# Reshaping a nanobody against a DUF1826 protein

The target was a DUF1826 domain-containing protein from Hyphomonadaceae: MEPRLMRAIMAERSVAEGVVPDPTAARLCSGLAELVAEAGREKAELALWNRTLSQHSADAFANLDLCVFEDIRLQGAGVEVLVTLESKLNSLNWSRLVVEQVLEDVRAIIDASAFWSPHYALRLESVDDDACRKFHKDRTDIRLITTYRGAGTQWVDIASSESEPLIQDLATFDIGAFLGRRDGRAQRVFHRSPPIQSSDLSRLVLVLDIERPGWVSHSLKGAVQRIT

The starting binder was a 121-residue nanobody: QVQLVESGGGLVQAGGSLRLSCAASGRIFSGDILGWFRQAPGKEREFVAVVDWAPDNTDYAHSVKGRFTISRDNAKNTVYLQMNSLKPEDTAVYYCAVNRFTDDGEVDRYWGQGTQVTVSS

The site combined a hydrophobic patch (target Phe135, Ile158 and Phe190), a serine-rich loop (target Ala159 to Ser163) and several basic residues, including target Lys134, Arg181 and Arg192. Below, residues belong to the binder unless marked as the target's, and numbering is sequential along each chain rather than by an antibody scheme. All structures and outcomes were computational predictions, not measurements.

## 1. Asp103→Arg/Gly105→Ala

The predicted verdict on Asp103→Arg/Gly105→Ala was a greatly impaired binder. In the starting CDR3 loop, Asp103 formed a salt bridge with target Lys134, and the Gly105 backbone hydrogen-bonded to target Arg192. The variant could not be placed reliably. Arginine may have repelled the lysine, but the two changes were not separated. The starting design remained the current lead.

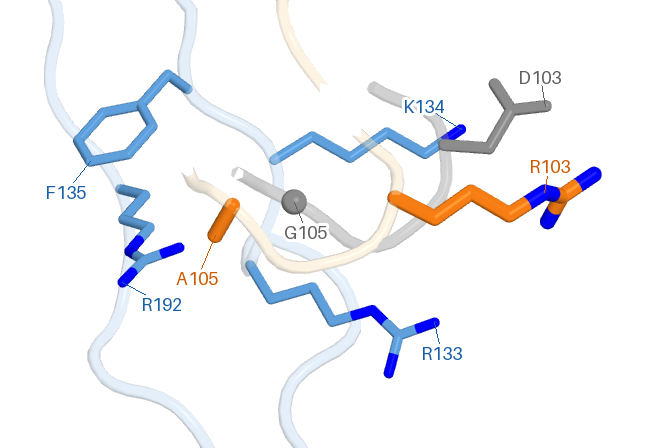
Asp103→Arg/Gly105→Ala laid onto the earlier pose near target Lys134 and Arg192, with old side chains gray, new ones orange and target residues blue. Here and below, any dashes link polar atoms that lie close in one sampled model; the text goes by what most predictions agree on, which may be fewer bonds.

## 2. Phe101→Leu/Gly105→Ala

Phe101→Leu/Gly105→Ala came down to poorer predicted binding and was dropped. In CDR3, Phe101 had touched target Phe135, Ile158 and Phe190, whereas the smaller leucine reached only the last. Ala105 kept the backbone bond and added contact with target Arg133. Either reduced packing or the loss of glycine's flexibility could have been responsible.

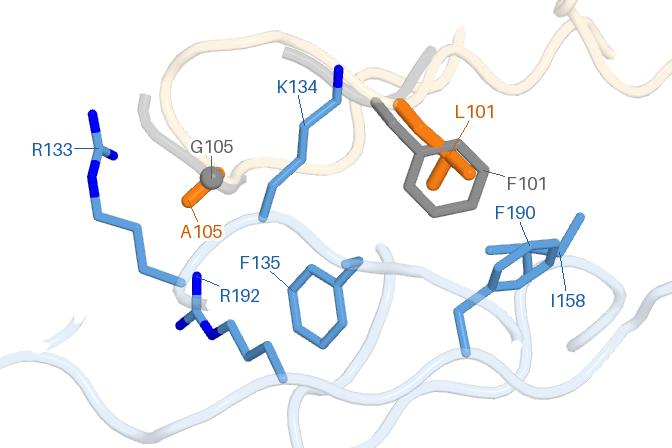
Phe101→Leu/Gly105→Ala beside target Arg133, Phe135, Ile158, Phe190 and Arg192.

## 3. Asp56→Gln/Asn57→Tyr/Gly105→Gln

With Asp56→Gln/Asn57→Tyr/Gly105→Gln, the modelled grip on the target was far worse. In CDR2, position 56 stayed peripheral, while Tyr57 traded asparagine's hydrogen bond to the target Gly184 backbone for one to target Asp183. Gln105 kept its backbone bond. Asp52 gained a salt bridge to target Arg181, but Asp52 and Asn99 both lost bonds to the target backbone, suggesting that the larger side chains disturbed the fit.

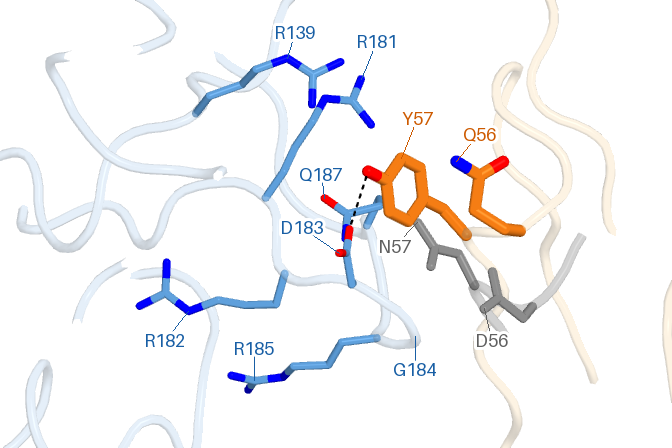
Asp56→Gln/Asn57→Tyr beside target Asp183, Gly184, Arg185 and Gln187.

## 4. Asn99→Ile/Gly105→Asp

The complex bearing Asn99→Ile/Gly105→Asp was predicted to be far looser than with the current lead. Asn99 in CDR3 had hydrogen-bonded to the backbone of target Ile158, which an isoleucine side chain cannot do. No dependable pose emerged to show whether this or the replacement of glycine mattered more.

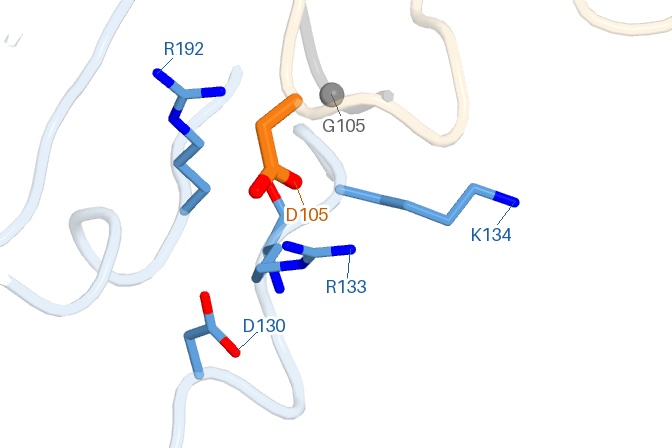
Gly105→Asp with target Arg133, Lys134 and Arg192.

## 5. Asn57→Trp/Gly105→Ala

With Asn57→Trp/Gly105→Ala, binding was expected to fall sharply. Trp57 lay against target Arg181 instead of target Gly184 and Arg185, while Ala105 kept its backbone bond. Asp52 again bridged to target Arg181, but Trp53 lost its packing against target Arg181, Gln187 and Phe190. A second bulky ring may have crowded CDR2.

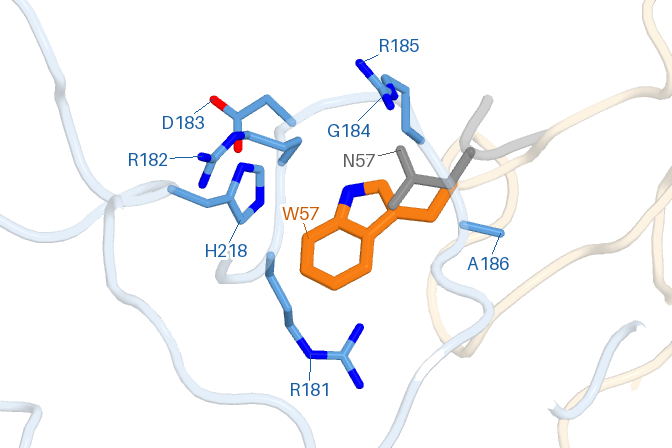
Asn57→Trp beside target Arg181, Gly184 and Arg185.

## 6. Phe101→Leu/Glu106→Asp

The computed interface for Phe101→Leu/Glu106→Asp was better than the starting one, making this the current lead. Leu101 again touched only target Phe190, and Asp106 in CDR3 preserved the salt bridge to target Arg192 with a shorter side chain. These contacts did not explain the gain, although the result cast suspicion on Gly105→Ala in round 2.

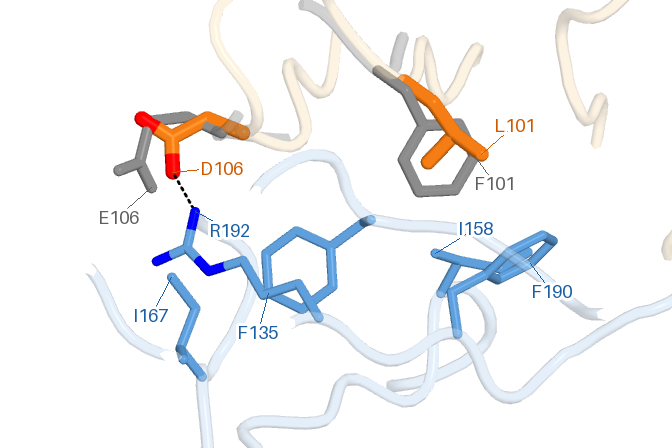
Phe101→Leu/Glu106→Asp beside target Phe135, Ile158, Phe190 and Arg192.

## 7. Asp52→Glu/Asn99→Thr/Asp108→Glu

Asp52→Glu/Asn99→Thr/Asp108→Glu was predicted to be an improved binder, and all three changes were carried forward. Glu52 in CDR2 kept the bond to the target Gln187 backbone, adding a salt bridge to target Arg181 and packing against target Ala186. Thr99 retained asparagine's contacts, and position 108 still had no steady partner. Elsewhere, Asn57 and Leu101 packed more widely, while Asp106 lost its salt bridge. Glutamate's longer reach plausibly helped, but it was not tested alone.

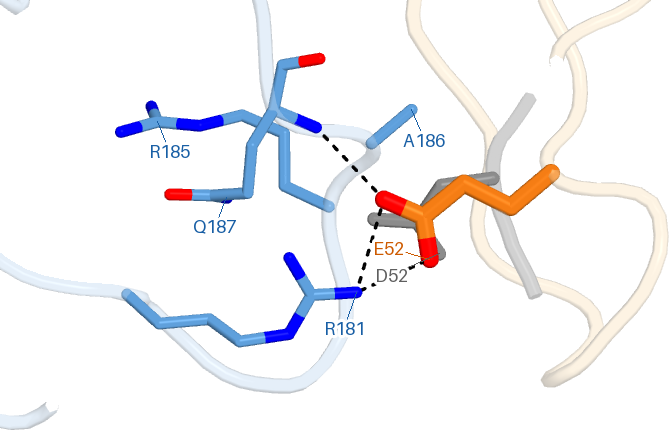
Asp52→Glu beside target Arg181, Ala186 and Gln187.

## 8. Val50→Thr/Pro55→Gly

Val50→Thr/Pro55→Gly left predicted binding essentially unaffected and was not kept. Both positions lay in CDR2. Thr50, like the similarly sized valine, only grazed the target, and position 55 made no lasting contact either way. Glu52 lost its bond to target Gln187 without an evident net cost.

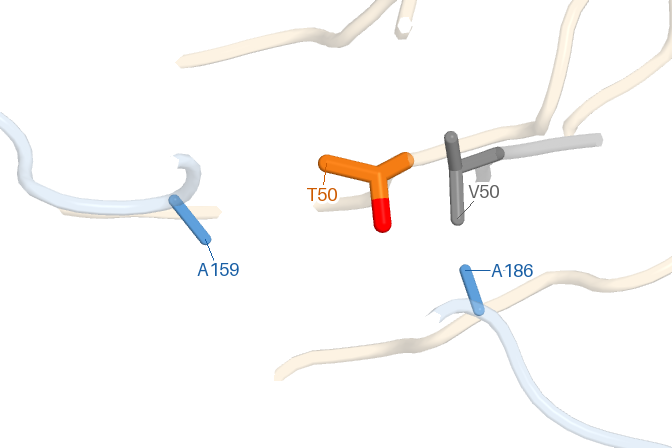
Val50→Thr beside target Ala159 and Ala186.

## 9. Asn57→Ile/Arg109→Glu

With Asn57→Ile/Arg109→Glu, the nanobody was predicted to hold the target far less well. Arg109 in CDR3 had hydrogen-bonded to the backbone at target Ile158, Ser160 and Glu162, and rested against target Pro165. Glutamate cannot donate such bonds. Asn57 had lain along target Gly184 to Ala186, and without a trustworthy pose, its share of the loss was unclear.

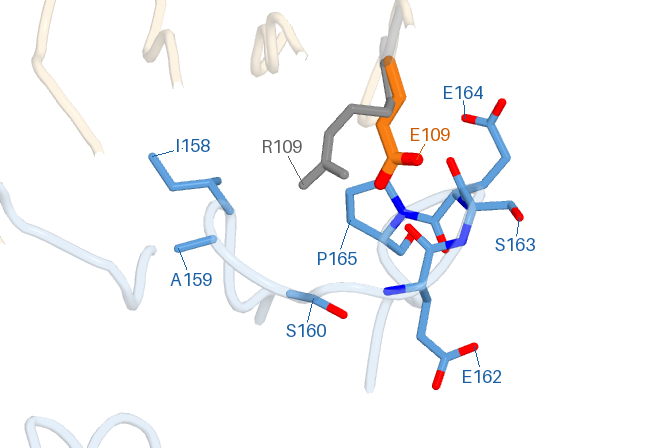
Arg109→Glu laid onto the earlier pose near target Ile158, Ser160, Glu162 and Pro165.

## 10. Asp103→Leu/Arg109→Ala

The modelled complex with Asp103→Leu/Arg109→Ala was likely far looser than with the current lead. Leucine offered no charge to pair with target Lys134, and alanine could not replace arginine's hydrogen bonds. The variant had no convincing placement, perhaps because two polar anchors went at once.

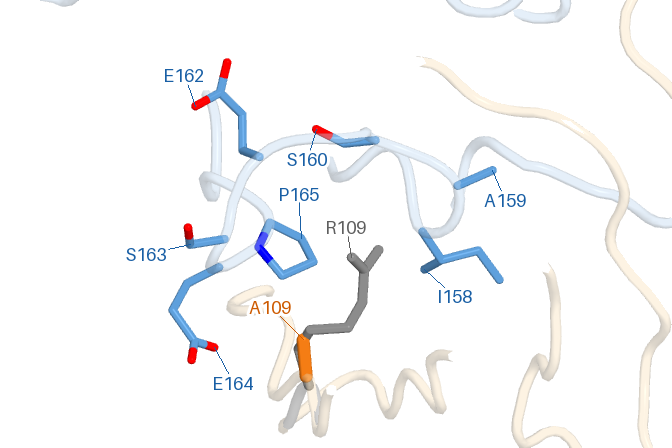
Arg109→Ala laid onto the earlier pose near target Ile158, Ser160 and Glu162.

## 11. Thr99→Arg/Arg109→Glu

After Thr99→Arg/Arg109→Glu, binding was expected to decrease greatly. Both original residues had bonded to the backbone of target Ile158, and the variant's pose was uncertain. An arginine at 99 did not make up for the one removed at 109, and may have been too large for threonine's place.

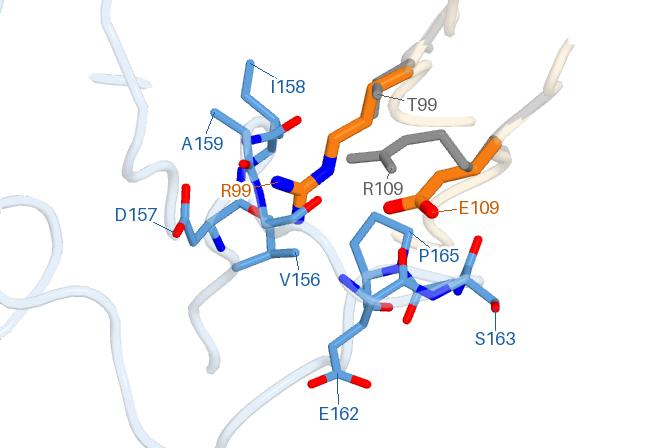
Thr99→Arg/Arg109→Glu laid onto the earlier pose near target Ile158, Ser160 and Glu162.

## 12. Val50→Thr/Ala54→Ser

The predicted interface for Val50→Thr/Ala54→Ser was better, and this variant became the current lead. Thr50 merely brushed target Ala186, as valine had, and position 54, also in CDR2, had no stable contact before or after. Asp59 gained packing against target Ala186, while Asn57 and Leu101 lost some of theirs. The contacts gave no clear explanation. Since Thr50 also appeared in the neutral round 8, Ser54 or the pairing may have subtly adjusted the loop.

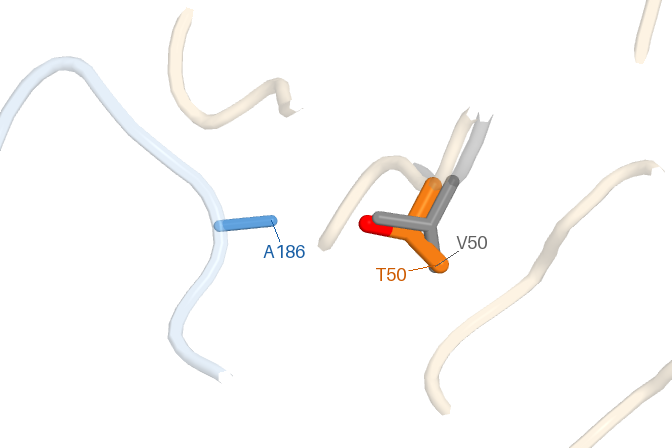
Val50→Thr beside target Ala186.

## 13. Ile33→Phe/Thr58→Met/Thr102→Gln

The computed verdict on Ile33→Phe/Thr58→Met/Thr102→Gln was a severely impaired binder. Phe33 in CDR1 still touched target Ile158 and Phe190, Met58 in CDR2 kept the backbone-to-backbone bond with target Ala186, and Gln102 in CDR3 remained marginal. Although Asn57 and Leu101 gained packing, Glu52 lost its bond to target Gln187 and Val107 lost contact with target Val156. Added bulk may have strained the fit, but the contacts hardly explained so large a drop.

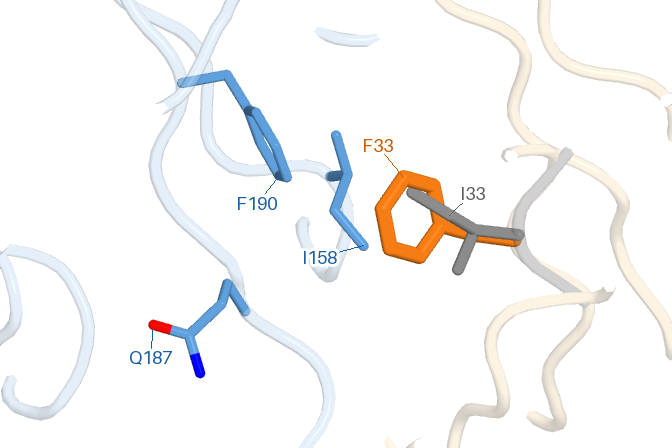
Ile33→Phe beside target Ile158, Gln187 and Phe190.

## 14. Thr58→Lys/Leu101→Asp

The upshot of Thr58→Lys/Leu101→Asp was much poorer predicted binding. The pose shifted, and position 58 lost its bond to target Ala186. Leu101 had packed against target Phe135 and Phe190. Asp101 left the latter and made polar contacts with target Lys134, Phe135 and Arg192. These new bonds apparently could not offset the lost hydrophobic packing and the displaced CDR2.

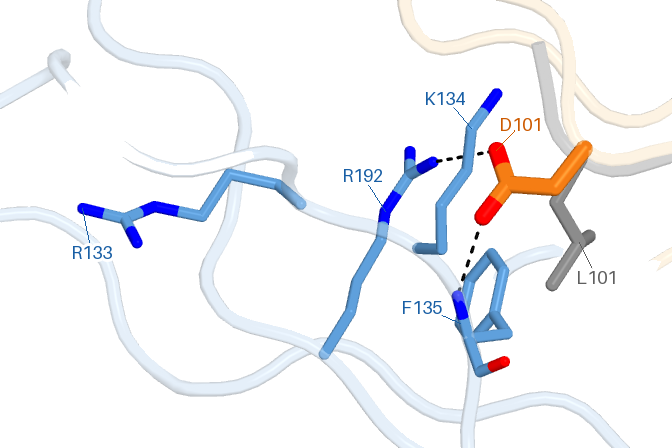
Leu101→Asp near target Lys134, Phe135 and Arg192, with the old binder laid onto the new pose.

## 15. Glu52→Met/Gly105→Asp

With Glu52→Met/Gly105→Asp, the predicted grip was far weaker. Met52 touched target Phe190 but gave up glutamate's salt bridge and hydrogen bond, and Asp105 lost the backbone bond to target Arg192. Asn57 and Thr58 also lost their bonds to the target backbone. Either change could have unsettled the interface.

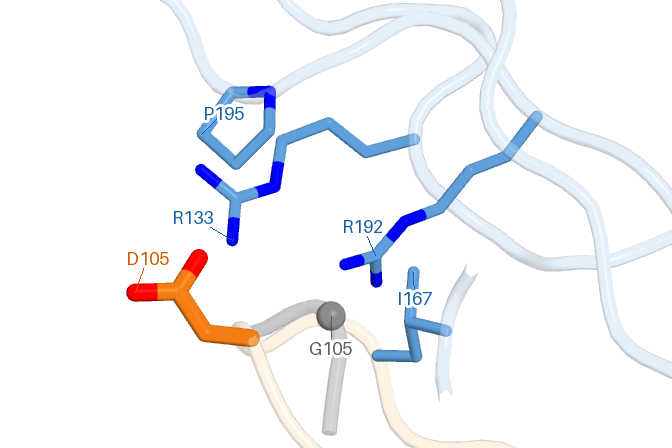
Gly105→Asp near target Arg133, Ile167, Arg192 and Pro195, with the old binder laid onto the new pose.

## What this target wants from a binder

The best design came from round 12 and was predicted to bind far better than the start. It carried Val50→Thr/Asp52→Glu/Ala54→Ser/Asn99→Thr/Phe101→Leu/Glu106→Asp/Asp108→Glu.

Its sequence was: QVQLVESGGGLVQAGGSLRLSCAASGRIFSGDILGWFRQAPGKEREFVATVEWSPDNTDYAHSVKGRFTISRDNAKNTVYLQMNSLKPEDTAVYYCAVTRLTDDGDVERYWGQGTQVTVSS

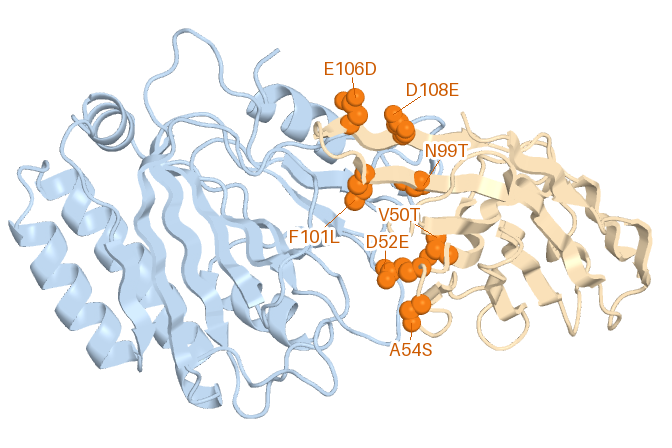
The whole final complex, with the target pale blue, the binder pale orange and side chains that differ from the start as orange spheres.

The predictions favored moderately sized hydrophobic side chains, Ile33 and Leu101, over the target's hydrophobic patch. Around it, they favored acidic Glu52 and Asp103 facing target Arg181 and Lys134, respectively. Much of the remaining interface relied on the target's backbone, which Asn57 and Thr58 engaged along one loop and Arg109 and Trp111 along another. A small polar residue suited position 99, and framework residues Phe37, Arg45 and Phe47 added packing.

The predictions disfavored every variant that replaced Gly105, Arg109, Asp103 or Asn57, as well as those with a charge at 101, methionine at 52 or a larger ring at 33. Because these changes always came with others, their individual costs remained inferences. The favored course was to preserve those anchors and make conservative changes around them, avoiding charge reversals and large additions of bulk.